Scientist: What surface of the target does this binder cover?

Colleague: The target is an HTH arsR-type domain-containing protein from Chloroflexota. The binder's second and fourth helices cover a mostly helical face and the adjoining strands, where hydrophobic side chains lie among polar and positively charged ones. All structures and outcomes here are computed, and none is measured.

Scientist: The target sequence is MSSPIIKLSELLTCMSQPARIQILLGIGTQEACVCHLEAALGMSQASISQHLMILRKSNLVVTRRDGRHIFYSLGKPALLDVYKLVAITYGIDLNGLENLTFTPIPDCPCPQCNIEADQK

The starting binder, an 85-residue miniprotein and our first parent, is SPIIKKAIIAAVKKGDDEALIAAMAAAVAEEPNEETIEDALDTVTAATEEEERRRGLSPRQRERSARWRFERRELFFEGLLDLIQ

Modelled complex:
């Protein structure tokens, strides 16, 4: 059992890594597979998968498995308000960095990208 | 790869999850198949059991650790599976 301060510190530390910020903001209120995140964020699949494993272990993202595909979403979307509040307070512009997986991409198994053949 | 297996074992001993995940991802990148995933995860399990034995965990502690190792294995398997899709 760790103290509330230690738990908060560990969570904030996990959230503060730049690639993880990009991933969490990019997913936003949607769900996405790694290939969608790769296309939307311009990060390698290897980097995204590694960060997602860390984020999942910390309960910051949750998964839904559909056959061979894993779809990631935020466990608590209110988490995004933490980033927004910090950004507003310190004059940091997050415009263009949020909900990047909302836009469909070709050959992506995510529900929003494959409306016609979203099946296993 | 013997070098990557050593990195996995070292990361387990340190309790460094980021290093562990990076080492497993490197192994899968070299040979992207499920057999490589299973081999990496077996290495993690063996190293974790060795650390538990070195630390002298009680039977109750080992039972709890076994459940946690199973859940961790599932989490890592799913994450590593993304690398070979």
């Amino acid at each position: 059992m760790s103290s509330p301060i230690i738990k908060l510190s560990e969570l904030l530390t996990c959230m503060s890594q730049p690639a993880r910020i990009q991933i969490l903001l990019g997913i936003g209120t949607q769900e996405a597979c790694v290939c969608h995140l790769e296309a939307a964020l311009g990060m390698s699949q290897a980097s995204i998968s590694q960060h997602l494993m860390i984020l999942r272990k910390s309960n910051l993202v949750v998964t839904r498995r559909d056959g061979r595909h894993i779809f990631y979403s935020l466990g608590k979307p209110a988490l995004l308000d933490v980033y927004k509040l910090v950004a507003i307070t310190y004059g940091i512009d997050l415009n263009g960095l949020e909900n990047l997986t909302f836009t469909p991409i070709p050959d992506c198994p995510c529900p929003q990208c494959n409306i016609e053949a979203d099946q296993k | 790869s013997p070098i990557i297996k050593k990195a996995i074992i070292a990361a387990v001993k340190k309790g460094d999850d980021e290093a562990l995940i990076a080492a497993m991802a490197a192994a899968v990148a070299e040979e992207p198949n499920e057999e490589t995933i299973e081999d990496a995860l077996d290495t993690v399990t063996a190293a974790t059991e060795e650390e538990e034995r070195r630390r002298g965990l009680s039977p109750r502690q080992r039972e709890r650790s076994a459940r946690w190792r199973f859940e961790r294995r599932e989490l890592f398997f799913e994450g590593l599976l993304d690398l070979i899709q």

What does the replacement L75E do?

Colleague: Predicted binding is sharply reduced, with no reliable pose. L75, in binder helix 4, rests against the target's M53, R56 and K57. Glutamate might seem to suit those two positive residues, but the site probably needs hydrophobic contact with methionine and their long carbon stems.

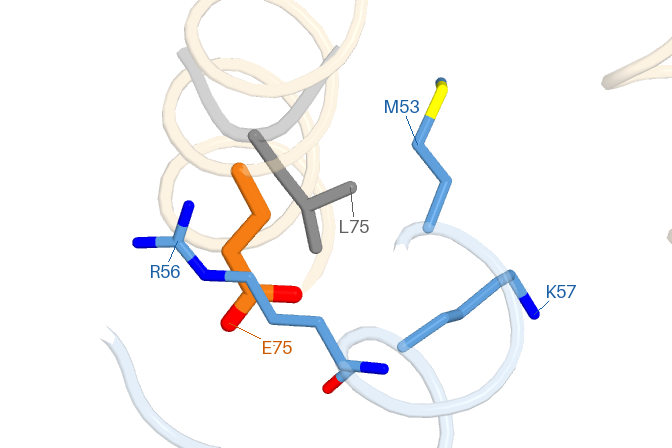
L75E beside target M53, R56 and K57, with the old side chain gray, the new one orange and target residues blue. Only one of the repeated predictions is pictured each time, with dashes for its possible hydrogen bonds; some don't hold up in repeat predictions, and the text doesn't count them.

Scientist: And E18R, in helix 2?

Colleague: Computed binding goes down steeply, and the binder has no convincing placement. E18 forms a salt bridge with the target's R20 and touches its I54. Arginine presumably turns that attraction into repulsion.

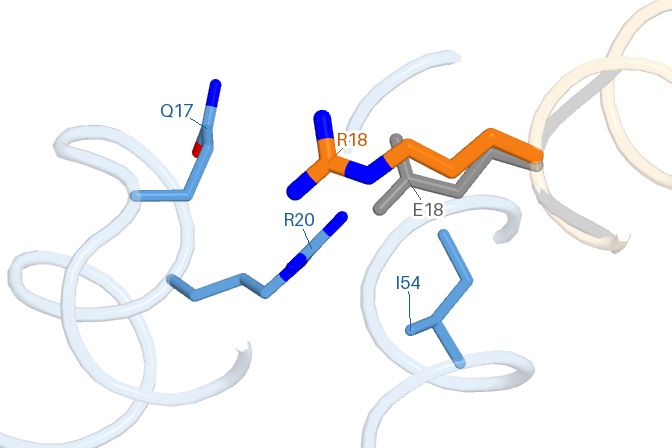
E18R laid onto the parent's pose, with target Q17, R20 and I54.

Scientist: What about Q85E, at the binder's tip?

Colleague: Predicted binding is reduced, and the pose becomes uncertain. Q85 only grazes the target's Q45 and R68, so its contacts don't explain the loss.

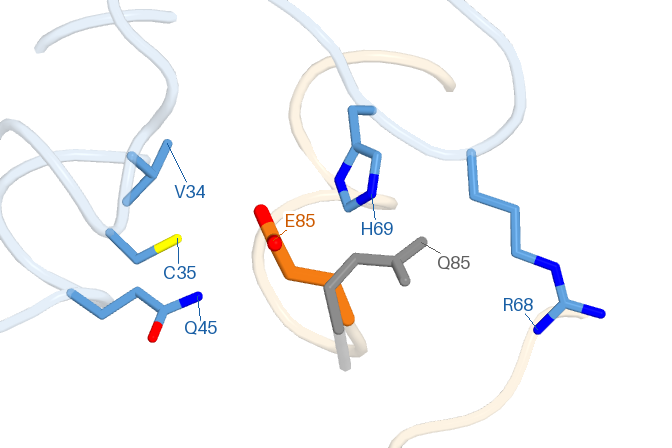
Q85E with target V34, C35, Q45, R68 and H69.

Scientist: How does A25G fare?

Colleague: Computed binding goes down, leaving no dependable pose. A25, in helix 2, leans on the target's Q50. Glycine removes that methyl group and tends to loosen helices, and either effect could contribute.

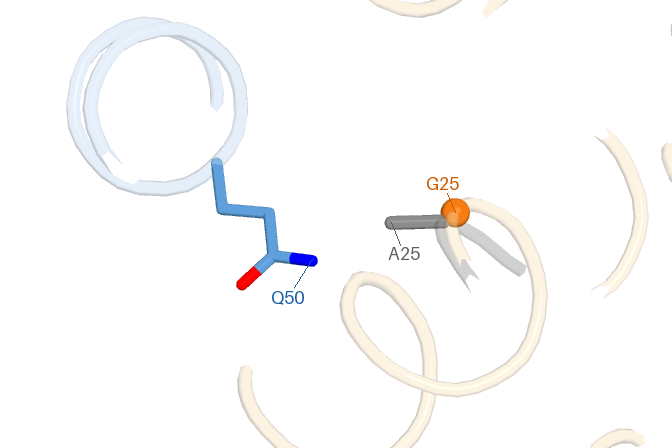
A25G beside target Q50.

Scientist: What happens with I21V?

Colleague: Predicted binding is improved, and this becomes the parent. Valine keeps isoleucine's contacts from helix 2 to the target's Q50, M53 and I54. Elsewhere in the binder, W68 now meets K57, and F76 meets M53 as L75 leaves it. The smaller side chain may let helix 4 settle differently.

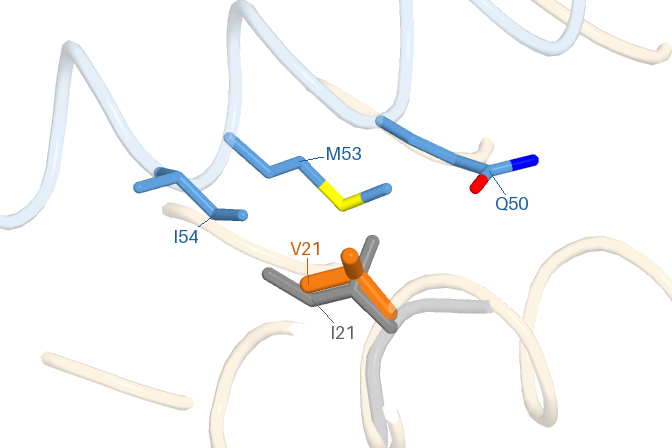
I21V with target Q50, M53 and I54.

Scientist: On that parent, what does F77D do?

Colleague: Computed binding goes down a long way, without a trustworthy pose. F77, in helix 4, hardly reaches the target's R65, so the contacts say little. Perhaps the ring supports the binder's own fold, which a charged residue with low helix propensity could disturb.

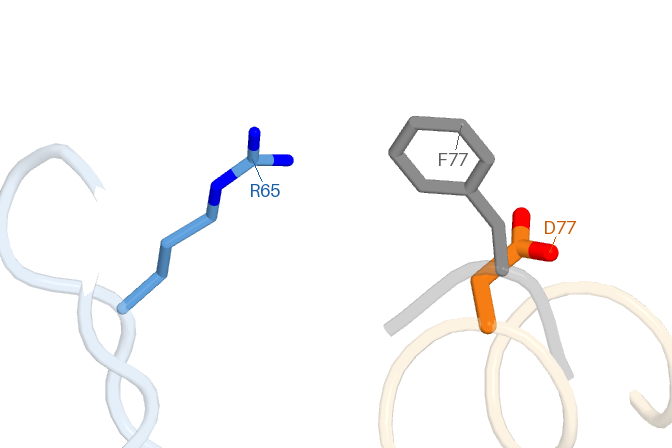
F77D overlaid on the parent's pose, near target R65.

Scientist: And L75I?

Colleague: This round, predicted binding is improved, so I75 joins V21 in the parent. Leucine was touching the target's R56 and K57, whereas isoleucine touches M53 and R56. Its branching may fit better while keeping the site hydrophobic. The gain comes despite binder D82 losing a hydrogen bond to Q45 that involved the backbone.

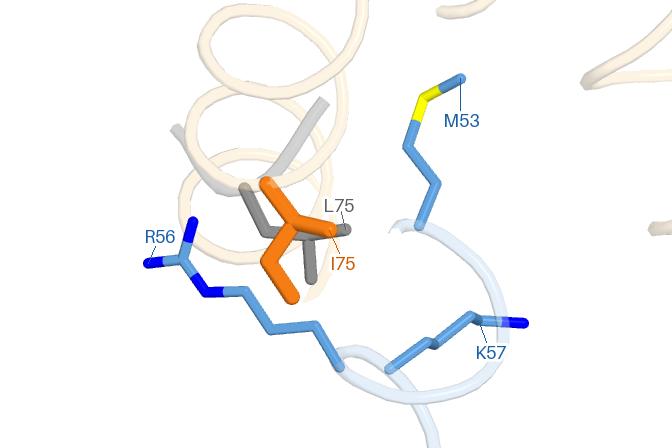
L75I with target M53, R56 and K57.

Scientist: What does E18A give?

Colleague: Predicted binding is greatly reduced, and no pose is well supported. Alanine cannot pair with the target's R20 and offers less to I54. Since a neutral replacement loses out just as arginine does, the glutamate's own contacts probably matter, beyond simply avoiding repulsion.

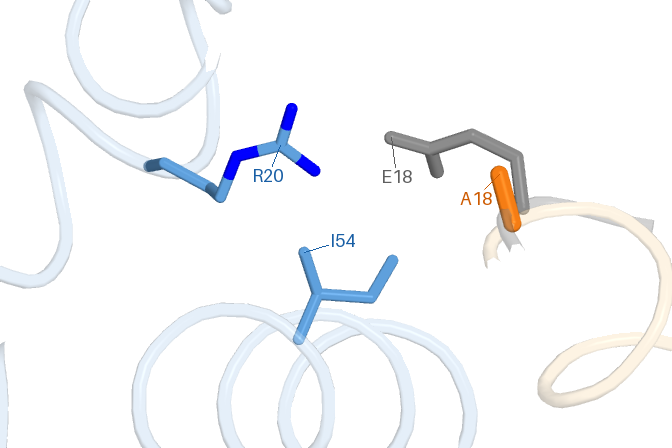
E18A placed on the parent's pose, with target R20 and I54.

Scientist: How about E78R, in helix 4?

Colleague: Computed binding goes down heavily, and the placement is unreliable. E78 makes a salt bridge with the target's R56, hydrogen-bonds to T63 and lies against I70. A longer, positive side chain likely disrupts that arrangement and repels R56.

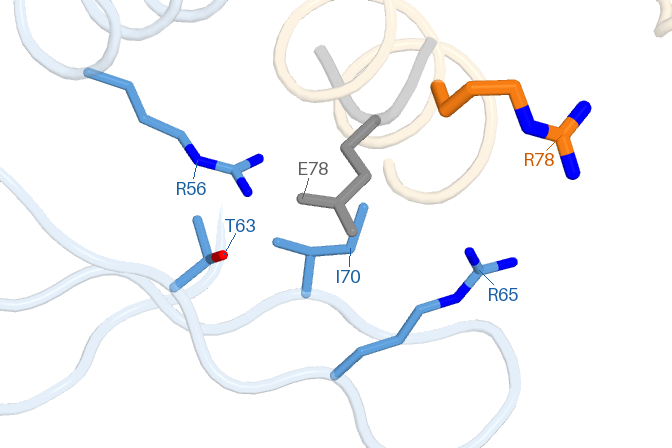
E78R laid onto the parent's pose, with target R56, T63, R65 and I70.

Scientist: Does D17N change anything?

Colleague: Yes, predicted binding is much reduced, with no clear pose. D17, in helix 2, rests on the target's K57 and forms a salt bridge with it. Asparagine is nearly the same size but neutral, which points to charge as the important feature.

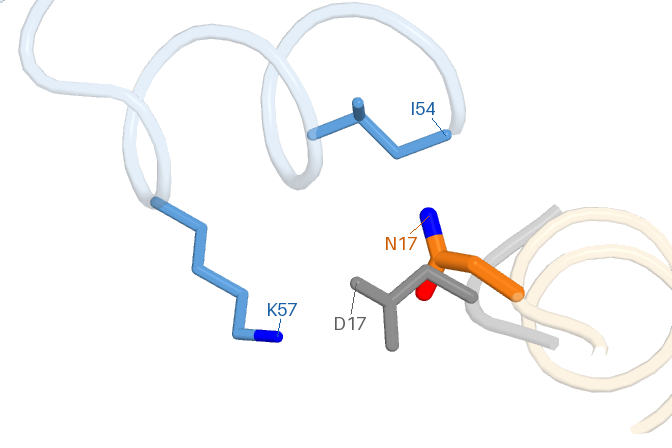
D17N overlaid on the parent's pose, with target I54 and K57.

Scientist: What about E78A?

Colleague: Computed binding goes down markedly, and the pose is doubtful. Alanine has neither the polar group for the target's R56 and T63 nor glutamate's reach toward I70. Together with the arginine result, this suggests glutamate fits specifically, though it doesn't show which contact counts most.

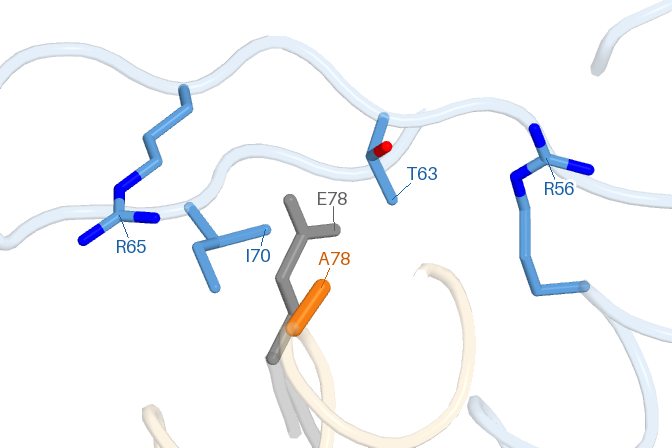
E78A with target R56, T63, R65 and I70.

Scientist: And V21L?

Colleague: Predicted binding is severely reduced, leaving no credible pose. V21 nestles against the target's Q50, M53 and I54. Leucine is as large as the original isoleucine but branches farther from the backbone, so this spot seems to prefer branching at the first side-chain carbon, ideally with valine's smaller size.

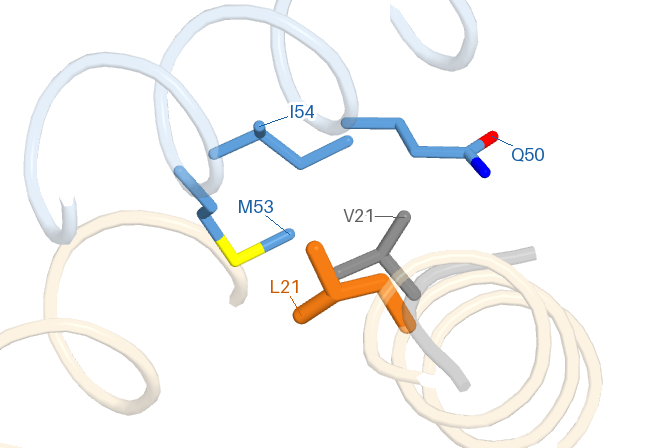
V21L with target Q50, M53 and I54.

Scientist: What comes of G79L?

Colleague: Computed binding goes down drastically, with no settled placement. The backbone of G79, in helix 4, hydrogen-bonds to the target's S49. Glycine allows a very close approach, and leucine probably pushes the surfaces apart.

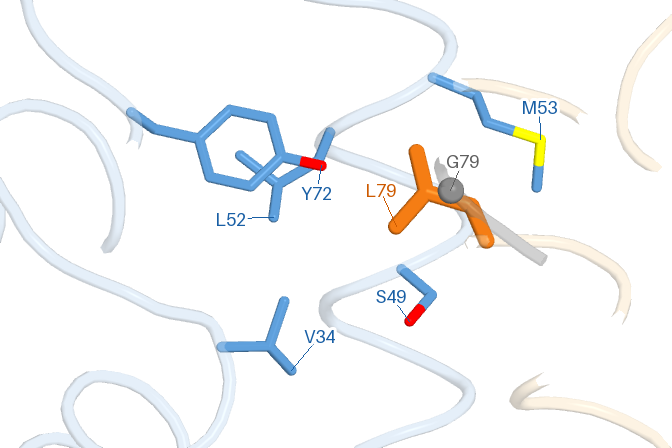
G79L with target V34, S49, L52, M53 and Y72.

Scientist: How does I75Y turn out?

Colleague: Predicted binding is reduced by a wide margin, and the pose is unresolved. Tyrosine puts a large ring and a hydroxyl where isoleucine meets the target's M53 and R56. Taken with the glutamate, leucine and isoleucine results, this suggests a site for a medium-sized aliphatic side chain.

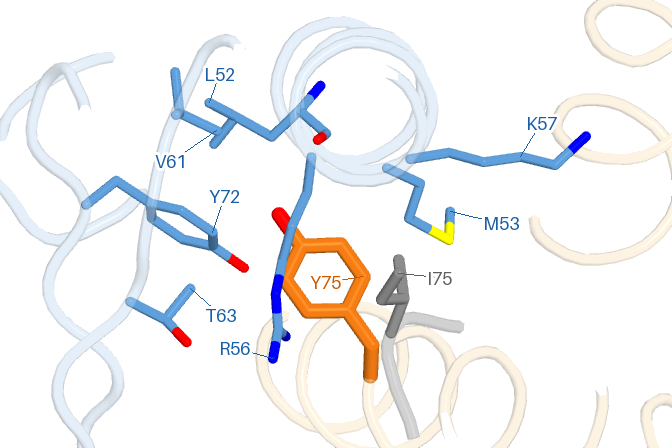
I75Y placed on the parent's pose, with target L52, M53, R56, K57, V61, T63 and Y72.

Scientist: What about D82P, late in helix 4?

Colleague: Predicted binding is greatly improved, and the replacement is kept. Aspartate touches the target's V34 and hydrogen-bonds to Y72, while proline retains only the V34 contact. Binder L81 gains contact with R68 and E78 packs against T63, although I75 leaves M53 and E78 loses its salt bridge to R56.

Proline's nonpolar ring may suit V34 better and reshape the end of the helix, but the contacts alone don't account for so large a gain. The result also suggests that E78 offers more than its salt bridge.

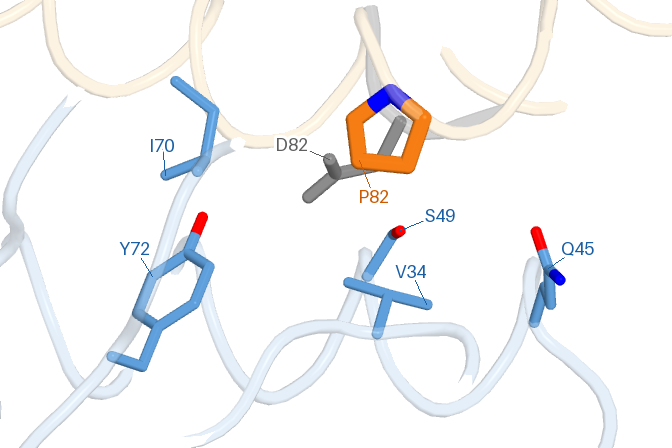
D82P with target V34, Q45, S49, I70 and Y72.

Scientist: And L81N, next door?

Colleague: Computed binding goes down sharply, with no dependable pose. In the parent, L81 lies against the target's R68. Shorter, polar asparagine likely gives up hydrophobic contact with the arginine's carbon stem.

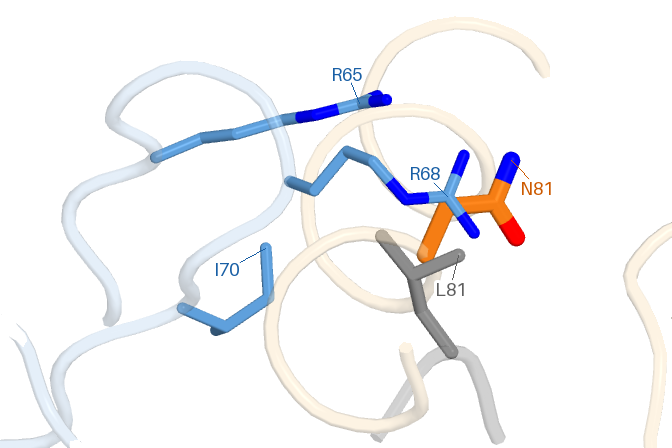
L81N laid onto the parent's pose, with target R65, R68 and I70.

Scientist: Which design is best overall?

Colleague: The one carrying I21V, L75I and D82P. Its predicted binding is greatly improved over the start, and its interface is modelled with confidence. Its sequence is SPIIKKAIIAAVKKGDDEALVAAMAAAVAEEPNEETIEDALDTVTAATEEEERRRGLSPRQRERSARWRFERREIFFEGLLPLIQ

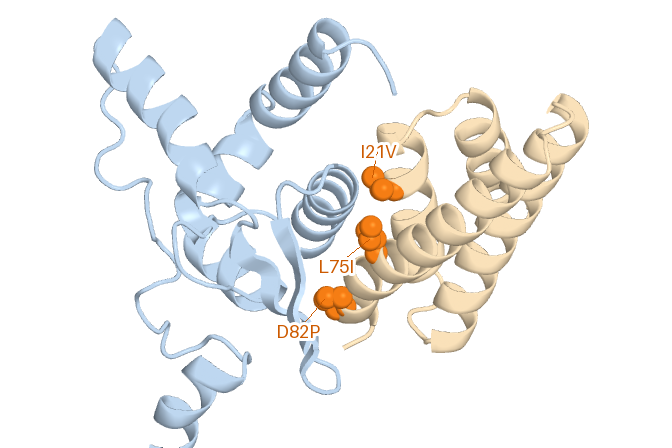
The final complex, with the target pale blue, the binder pale orange and side chains that differ from the start as orange spheres.

Scientist: So what does this target want from a binder?

Colleague: The predictions favor acidic side chains at binder positions 17 and 18, facing the target's K57 and R20, and glutamate at 78 against T63 and I70. Between them, they favor closely fitted hydrophobic residues: valine at 21 against Q50, M53 and I54, alanine at 25 against Q50, and isoleucine at 75 against R56. Binder F76 and L80 also cover M53, though neither is varied here.

Toward the binder's end, they favor glycine at 79 beside the target's S49, leucine at 81 on R68 and proline at 82 on V34. F77 and Q85 are worth keeping for less clear reasons.

The predictions argue against neutralizing those three acidic residues, making 18 or 78 positive, putting leucine at 21 or 79, glycine at 25, tyrosine at 75 or asparagine at 81. Nor does a nearby positive charge justify adding an acid: doing so at 75, 77 or 85 reduces predicted binding each time.